# Designing a nanobody against a DUF718 domain protein

The target is a DUF718 domain protein from Pezizomycotina.

Target sequence: MMSPDTEPKPKAARRIAQIVKLKPEFLEKYKEVHAAVWPEVLQQIKACNIEDYSIYHDPSSSVLFATFKYVGFDFEGDMERMRENPRVREWWAMTDGFQESLVPGAKDSESGNPPWWKELEEVFYLA

Starting nanobody, numbered sequentially along the chain: QVQLVESGGGLVRTGGSLRLSCAASGSTSNIIARKWYRQAPGLQREWIATIFRDGQAVYASSVEGRFTGSRENEETVYLYLNNLEPEDTAVYYCEVFNRTGLDDYWGQGTQVTVSS

Predicted complex (target, then binder):
Amino acid sequence: MMSPDTEPKPKAARRIAQIVKLKPEFLEKYKEVHAAVWPEVLQQIKACNIEDYSIYHDPSSSVLFATFKYVGFDFEGDMERMRENPRVREWWAMTDGFQESLVPGAKDSESGNPPWWKELEEVFYLA
Amino acid sequence: QVQLVESGGGLVRTGGSLRLSCAASGSTSNIIARKWYRQAPGLQREWIATIFRDGQAVYASSVEGRFTGSRENEETVYLYLNNLEPEDTAVYYCEVFNRTGLDDYWGQGTQVTVSS
Repeated sequence: MMSPDTEPKPKAARRIAQIVKLKPEFLEKYKEVHAAVWPEVLQQIKACNIEDYSIYHDPSSSVLFATFKYVGFDFEGDMERMRENPRVREWWAMTDGFQESLVPGAKDSESGNPPWWKELEEVFYLA
Repeated sequence: QVQLVESGGGLVRTGGSLRLSCAASGSTSNIIARKWYRQAPGLQREWIATIFRDGQAVYASSVEGRFTGSRENEETVYLYLNNLEPEDTAVYYCEVFNRTGLDDYWGQGTQVTVSS
């Protein structure tokens, strides 16, 4: 008689990378507001199982490159909880104004379908 | 350390215009933007505009094209409300976006009432 596998499977971290264009005239404002992100926004990001969140800027292309690790079990549900937070929606409405989406048909971060940030394919990973 | 006073509200007919003012007193060096919100009876507070130190602004979609923010000086910003409709009836509040990320300064608000 063989015992069933009782060891819970490790939760697989999902690594996300995504891009958007930054309007060049807003670069200083973008940096300034991200040095002072509202606590309610930071708390919601953590509550939605997002870790290791970084945003990089390439001046030559005007691209913002975001990466993060998702460690939850219901990504779509956690993103819905983000959209339900009025402080997050306000933050997104402000930052959408600094950005241009690279996704055809995208309107804003709140609607999210199609998404405002363009998701990228991971082509290499080393832990 | 910062006090905010909103003014310029009033009663106006549909299609009319108003200019709201937000005056800050105290130390303004840590203020990176001034934000406008409104709250109608029984509704949640709605963000409508953010006006940065250089006078550039971003707007909620509900008011874009009709409302215009501007900066008079380090202490005072304006919000021009154009083509007003009855659903714009609300108390309008100003808040600071502080360099520390703690936005705890609000004024008492100014009432805007738009009649048919």

All structures and outcomes here are computed predictions, and none has been confirmed by experiment.

## Round 1

Q: In the starting design, our reference, CDR2 residue Phe52 rests against the target's Lys29 and Phe98. How does Phe52 to Trp fare by comparison?

A: Predicted binding is far worse, and the complex cannot be placed reliably. The larger indole ring may not fit the space between those helical residues.

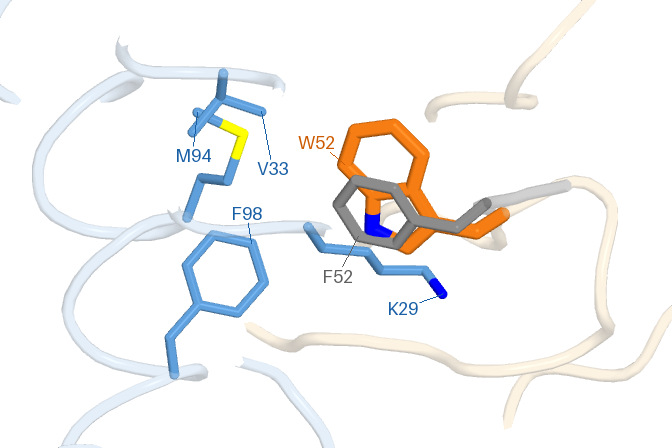
Phe52 to Trp, with the old side chain gray, the new one orange, and target Lys29, Val33, Met94 and Phe98 blue. The close-ups each come from a single predicted structure, whose polar contacts are dashed; some don't hold up in repeat predictions, and the text doesn't count them.

## Round 2

Q: In CDR3, Asn98 grazes the target's Ala36, while Leu102 lies against its Pro39. How do Asn98 to Ile and Leu102 to Arg look together?

A: Poor: predicted binding deteriorates. Both new residues keep the old contacts, but the binder's Trp47 loses its packing against target Glu90. Arginine may suit a nonpolar proline less well than leucine does, though either mutation could be responsible.

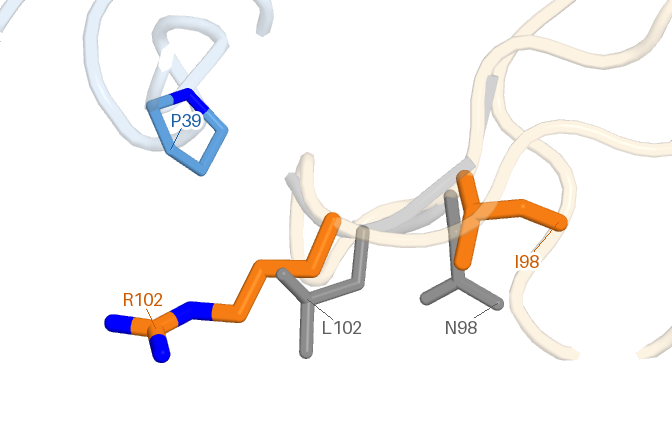
Leu102 to Arg and Asn98 to Ile, with target Pro39.

## Round 3

Q: Val58 in CDR2 meets the target's Met94 and Gly97, and Phe97 in CDR3 nestles among its Val33, Trp38, Trp91 and Met94. Does pairing Val58 to Ala with Phe97 to Ile improve binding?

A: No, it is predicted to be much weaker, with no trustworthy binding mode. Both mutations shrink hydrophobic side chains, and either could leave a gap.

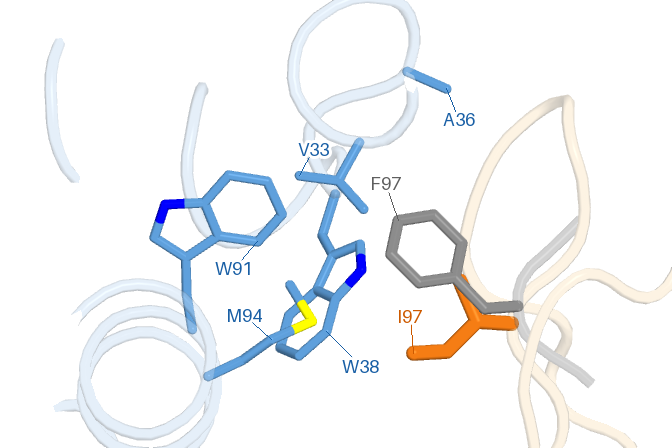
Phe97 to Ile, with target Val33, Ala36, Trp38, Trp91 and Met94.

## Round 4

Q: The binder's Phe97 fills that hydrophobic pocket beside the target's Trp38 and Trp91. How does Phe97 to Leu, alone, compare with the reference?

A: It fares far worse in the prediction, and its placement is uncertain. Leucine is also nonpolar, so the pocket probably needs the size and flat face of an aromatic ring.

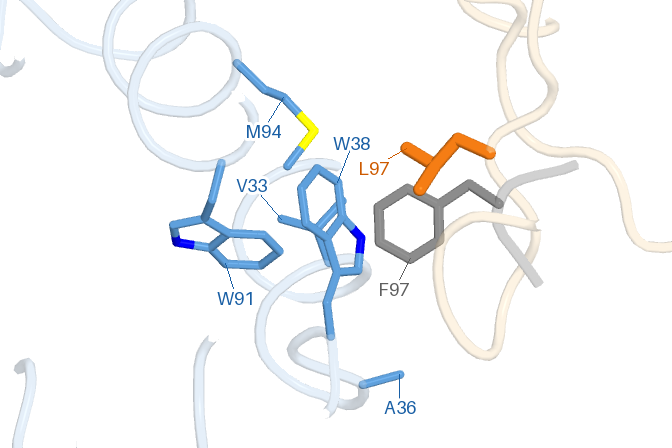
Phe97 to Leu, with target Val33, Ala36, Trp38, Trp91 and Met94.

## Round 5

Q: Ile32 in CDR1 leans on the target's Glu32. How does Ile32 to Val look for binding?

A: Very poor: predicted binding falls sharply, and no dependable complex emerges. Valine is only one carbon smaller, and the contacts do not explain so large an effect.

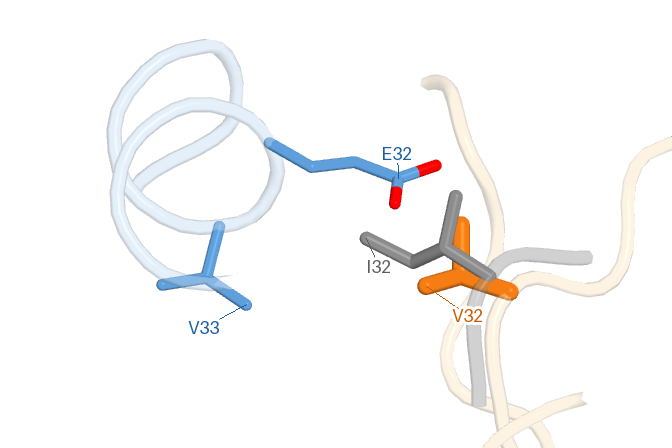
Ile32 to Val, with target Glu32 and Val33.

## Round 6

Q: In CDR2, Asp54 forms a salt bridge with the target's Lys29, and Val58 covers its Met94 and Gly97. Do Asp54 to Thr and Val58 to Ser strengthen binding?

A: No, predicted binding drops steeply, leaving the orientation unresolved. Threonine lacks the charge for a salt bridge, and serine offers little nonpolar surface. Either loss could matter.

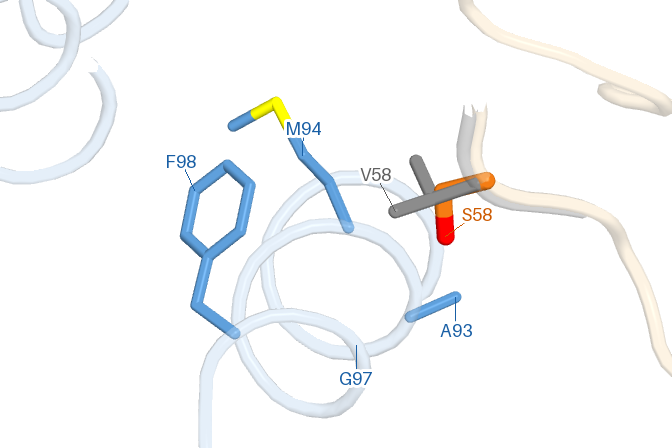
Val58 to Ser, overlaid on the reference pose, with target Ala93, Met94, Gly97 and Phe98.

## Round 7

Q: In CDR3, Phe97 occupies the hydrophobic pocket, and Gly101 brushes the target's Ala36, Trp38 and Pro39. How does Phe97 to Gln with Gly101 to Ser fare?

A: Far worse, by prediction, with no convincing arrangement of the two proteins. A polar amide is probably a poor substitute for the ring, although serine could also restrict the loop.

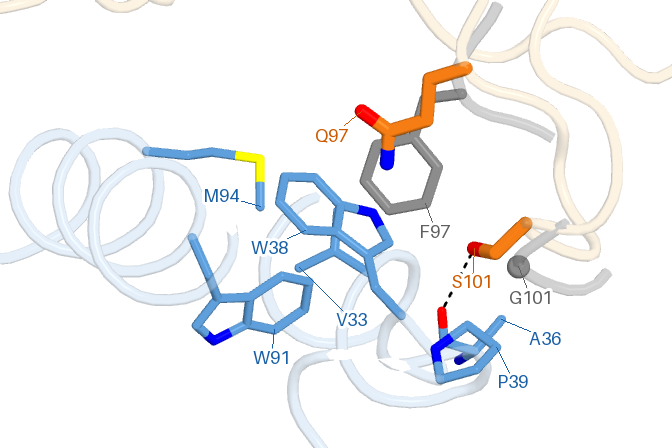
Phe97 to Gln and Gly101 to Ser, with target Val33, Ala36, Trp38, Pro39, Trp91 and Met94.

## Round 8

Q: The binder's Phe97 contacts the target's Val33, Trp38, Trp91 and Met94, while nearby Arg99 makes a salt bridge to target Glu32. How do Phe97 to Tyr and Arg99 to Ile look?

A: Promising: predicted binding improves, and this becomes the reference. Tyr97 packs against the target's Val33, Ala36, Trp38 and Met94, though no longer Trp91, and hydrogen-bonds to the backbone of Val33 and Ala36. Ile99 gives up the salt bridge and only skims target Ala35 and Ala36.

Elsewhere, the binder's Thr50 gains contact with Met94, and its Gln56 hydrogen-bonds to the backbone of target Glu25. A ring anchored by a hydroxyl plausibly explains the gain, but neither mutation is tested alone.

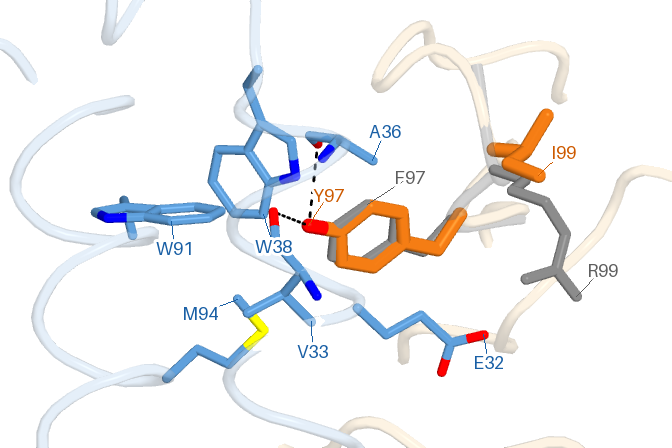
Phe97 to Tyr and Arg99 to Ile, with target Glu32, Val33, Ala36, Trp38, Trp91 and Met94.

## Round 9

Q: Thr100 in CDR3 only just reaches the target's Ala36 and Val37. Does Thr100 to Val make the nanobody bind better?

A: No, it is predicted to bind much worse and cannot be positioned with confidence. Such light contacts do not explain this. Since the two side chains are similar in shape, the hydroxyl may help organize the loop.

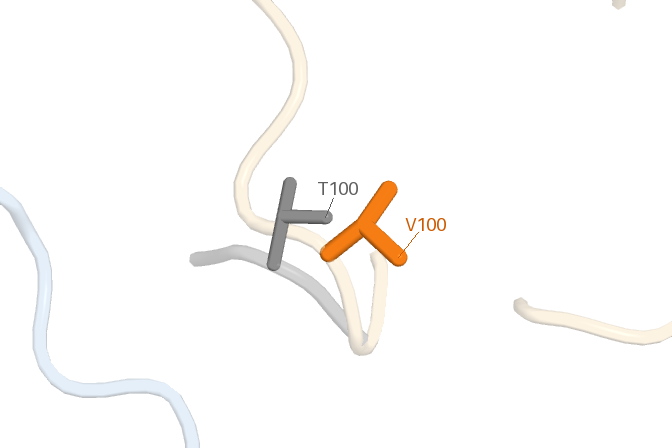
Thr100 to Val, with no target residue close enough to be drawn.

## Round 10

Q: The binder's Phe52 now lies against target Lys29, Val33 and Phe98, while its Gly101 skims target Ala36 through Pro39. How does Phe52 to Leu with Gly101 to Asp compare with the reference?

A: It fares far worse in the model, with no reliable placement. With tryptophan also disfavored, position 52 may need phenylalanine's particular shape. Aspartate could equally be at fault, bringing charge near a nonpolar surface.

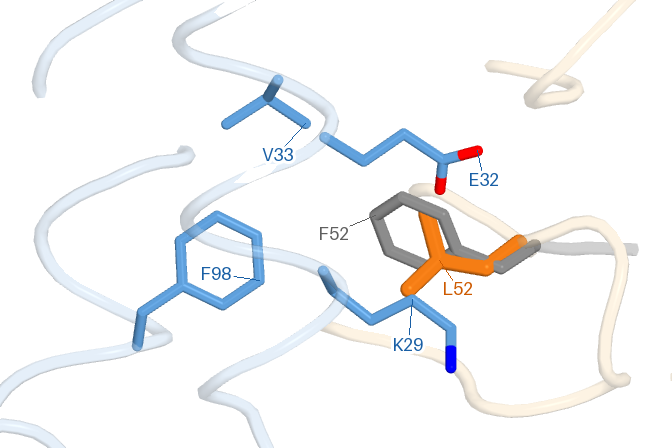
Phe52 to Leu, overlaid on the reference pose, with target Lys29, Glu32, Val33 and Phe98.

## Round 11

Q: In CDR3, Glu95 has slight contact with the target's Arg87, as Ile99 does with its Ala35 and Ala36. How do Glu95 to Met and Ile99 to Met look?

A: Very poor: expected binding deteriorates greatly, and the binding mode is unclear. Removing a negative charge near Arg87 may be costly, but the two effects cannot be separated.

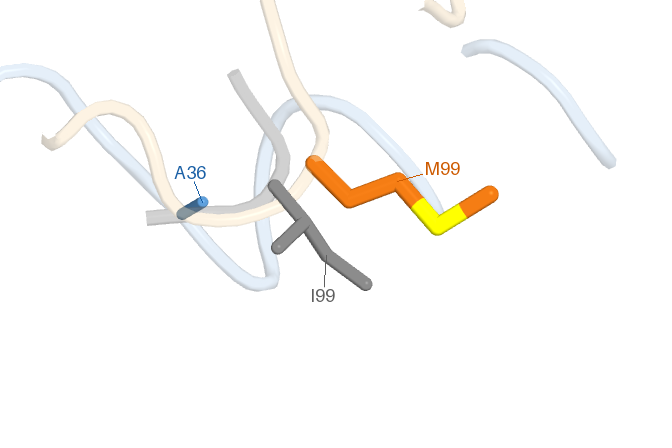
Ile99 to Met, with target Ala36.

## Round 12

Q: Lys35 in CDR1 packs against the target's Trp38 and sits near its positively charged Arg87. Ala57 in CDR2 grazes target Phe26. Do Lys35 to Val and Ala57 to Arg improve binding?

A: Yes, predicted binding goes up, and both enter the reference. Val35 makes no lasting target contact, and Arg57 still only grazes Phe26. However, the binder's Glu95 now forms a salt bridge with Arg87, and its Leu102 shifts from Pro39 onto Trp38 and Arg87. Its Gln56 loses a hydrogen bond to Lys29. Removing the lysine probably relieves repulsion and frees Glu95 to pair with Arg87.

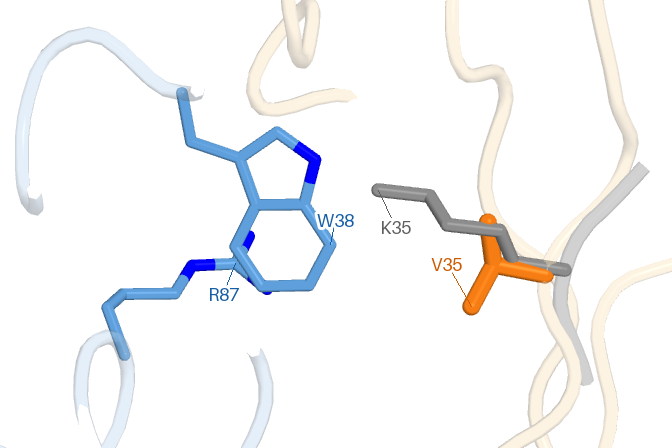
Lys35 to Val, with target Trp38 and Arg87.

## Round 13

Q: The binder's Val35 has no persistent partner on the target. How does Val35 to Lys fare, with Arg57 retained?

A: Predicted binding is far worse, and the complex becomes uncertain. This isolates position 35 and supports the idea that positive charge near target Arg87 is unfavorable. Earlier designs tolerate Lys35 alongside Ala57, so the size of the penalty seems to depend on context.

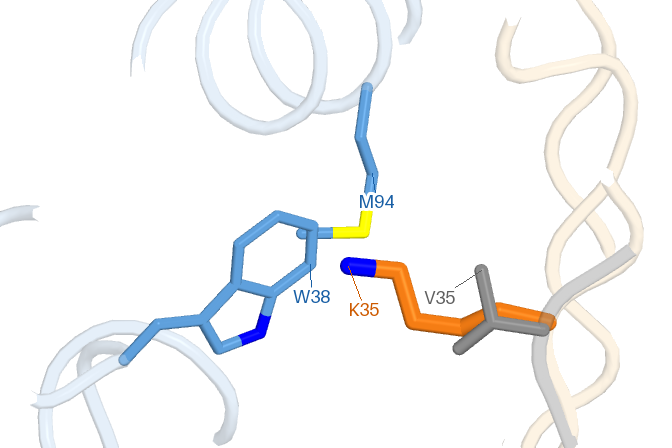
Val35 to Lys, overlaid on the reference pose, with target Trp38 and Met94.

## Round 14

Q: Gln56 in CDR2 hydrogen-bonds to the backbone of target Glu25 and rests on its Phe26 and Lys29. Ile99 in CDR3 brushes target Ala35 and Ala36. How do Gln56 to Trp and Ile99 to Gln look?

A: Very poor, with a large predicted loss of binding. Trp56 packs against Glu25, Phe26 and Lys29 but lacks the hydrogen bond, while Gln99 stays peripheral. Extra bulk may not compensate for that polar anchor, although Gln99 could contribute to the loss.

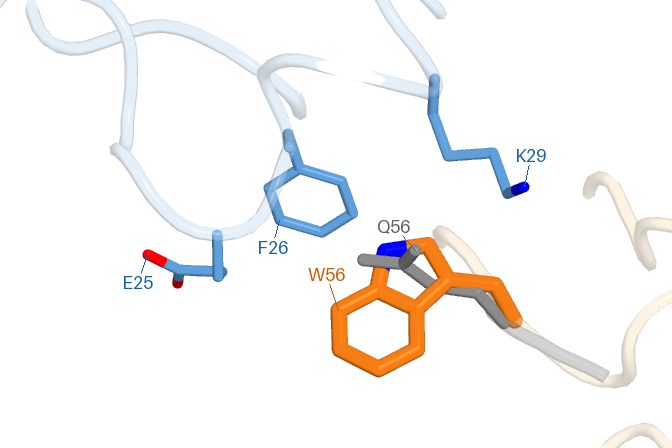
Gln56 to Trp, with target Glu25, Phe26 and Lys29.

## Round 15

Q: Arg57 in CDR2 makes only glancing contact with the target's Phe26. Does Arg57 to Gly make the nanobody bind better?

A: Yes, predicted binding rises, and the mutation is kept. Gly57 remains marginal to the interface, but neighboring Gln56 regains its hydrogen bond to target Lys29, while the binder's Trp106 loses contact with Arg87. Glycine's flexibility, or the removal of positive charge, may let CDR2 settle better. This also suggests that Val35 drives the gain in round 12.

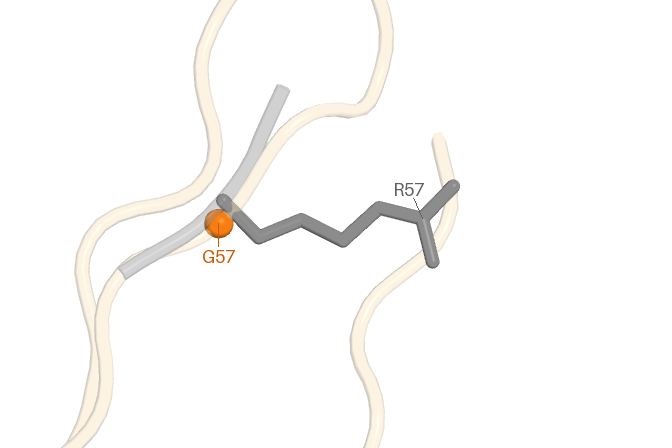
Arg57 to Gly, with no target residue close enough to be drawn.

## What the target wants

The best design comes from round 15 and differs from the start by Lys35 to Val, Ala57 to Gly, Phe97 to Tyr and Arg99 to Ile. It has a confidently modelled interface and far better predicted binding.

Final sequence: QVQLVESGGGLVRTGGSLRLSCAASGSTSNIIARVWYRQAPGLQREWIATIFRDGQGVYASSVEGRFTGSRENEETVYLYLNNLEPEDTAVYYCEVYNITGLDDYWGQGTQVTVSS

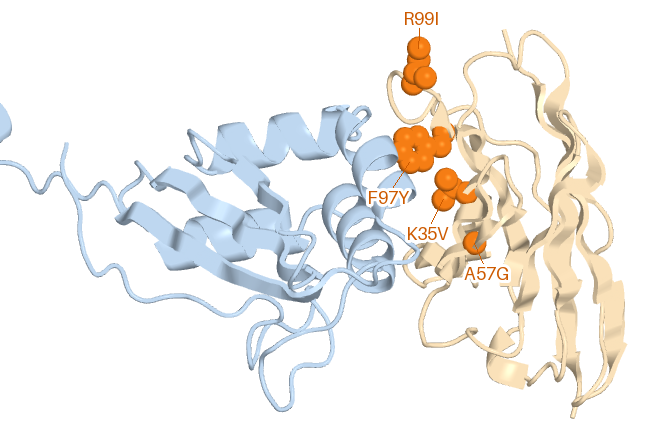
The final complex, with the target pale blue, the binder pale orange, and side chains that differ from the start as orange spheres.

The predictions favor an aromatic ring at binder position 97, with tyrosine both packing against the target's Val33, Trp38 and Met94 and bonding to its backbone. The binder's Trp47, Thr50, Phe52 and Val58 extend the nonpolar contact across target Ala93, Met94, Gly97 and Phe98.

Polar partners surround this core. The binder's Asp54 and Gln56 hold target Lys29, with flexible Gly57 beside them. Target Arg87 takes salt bridges from the binder's Glu95 and Asp104 and a hydrogen bond from its Tyr37, while target Glu90 pairs with binder Arg45. Neutral valine suits binder position 35.

The predictions argue against lysine at binder position 35, arginine at 57, tryptophan at 52 and nonaromatic residues at 97. They also favor keeping the binder's Ile32 and Thr100, where even a conservative change to valine carries a large computed cost.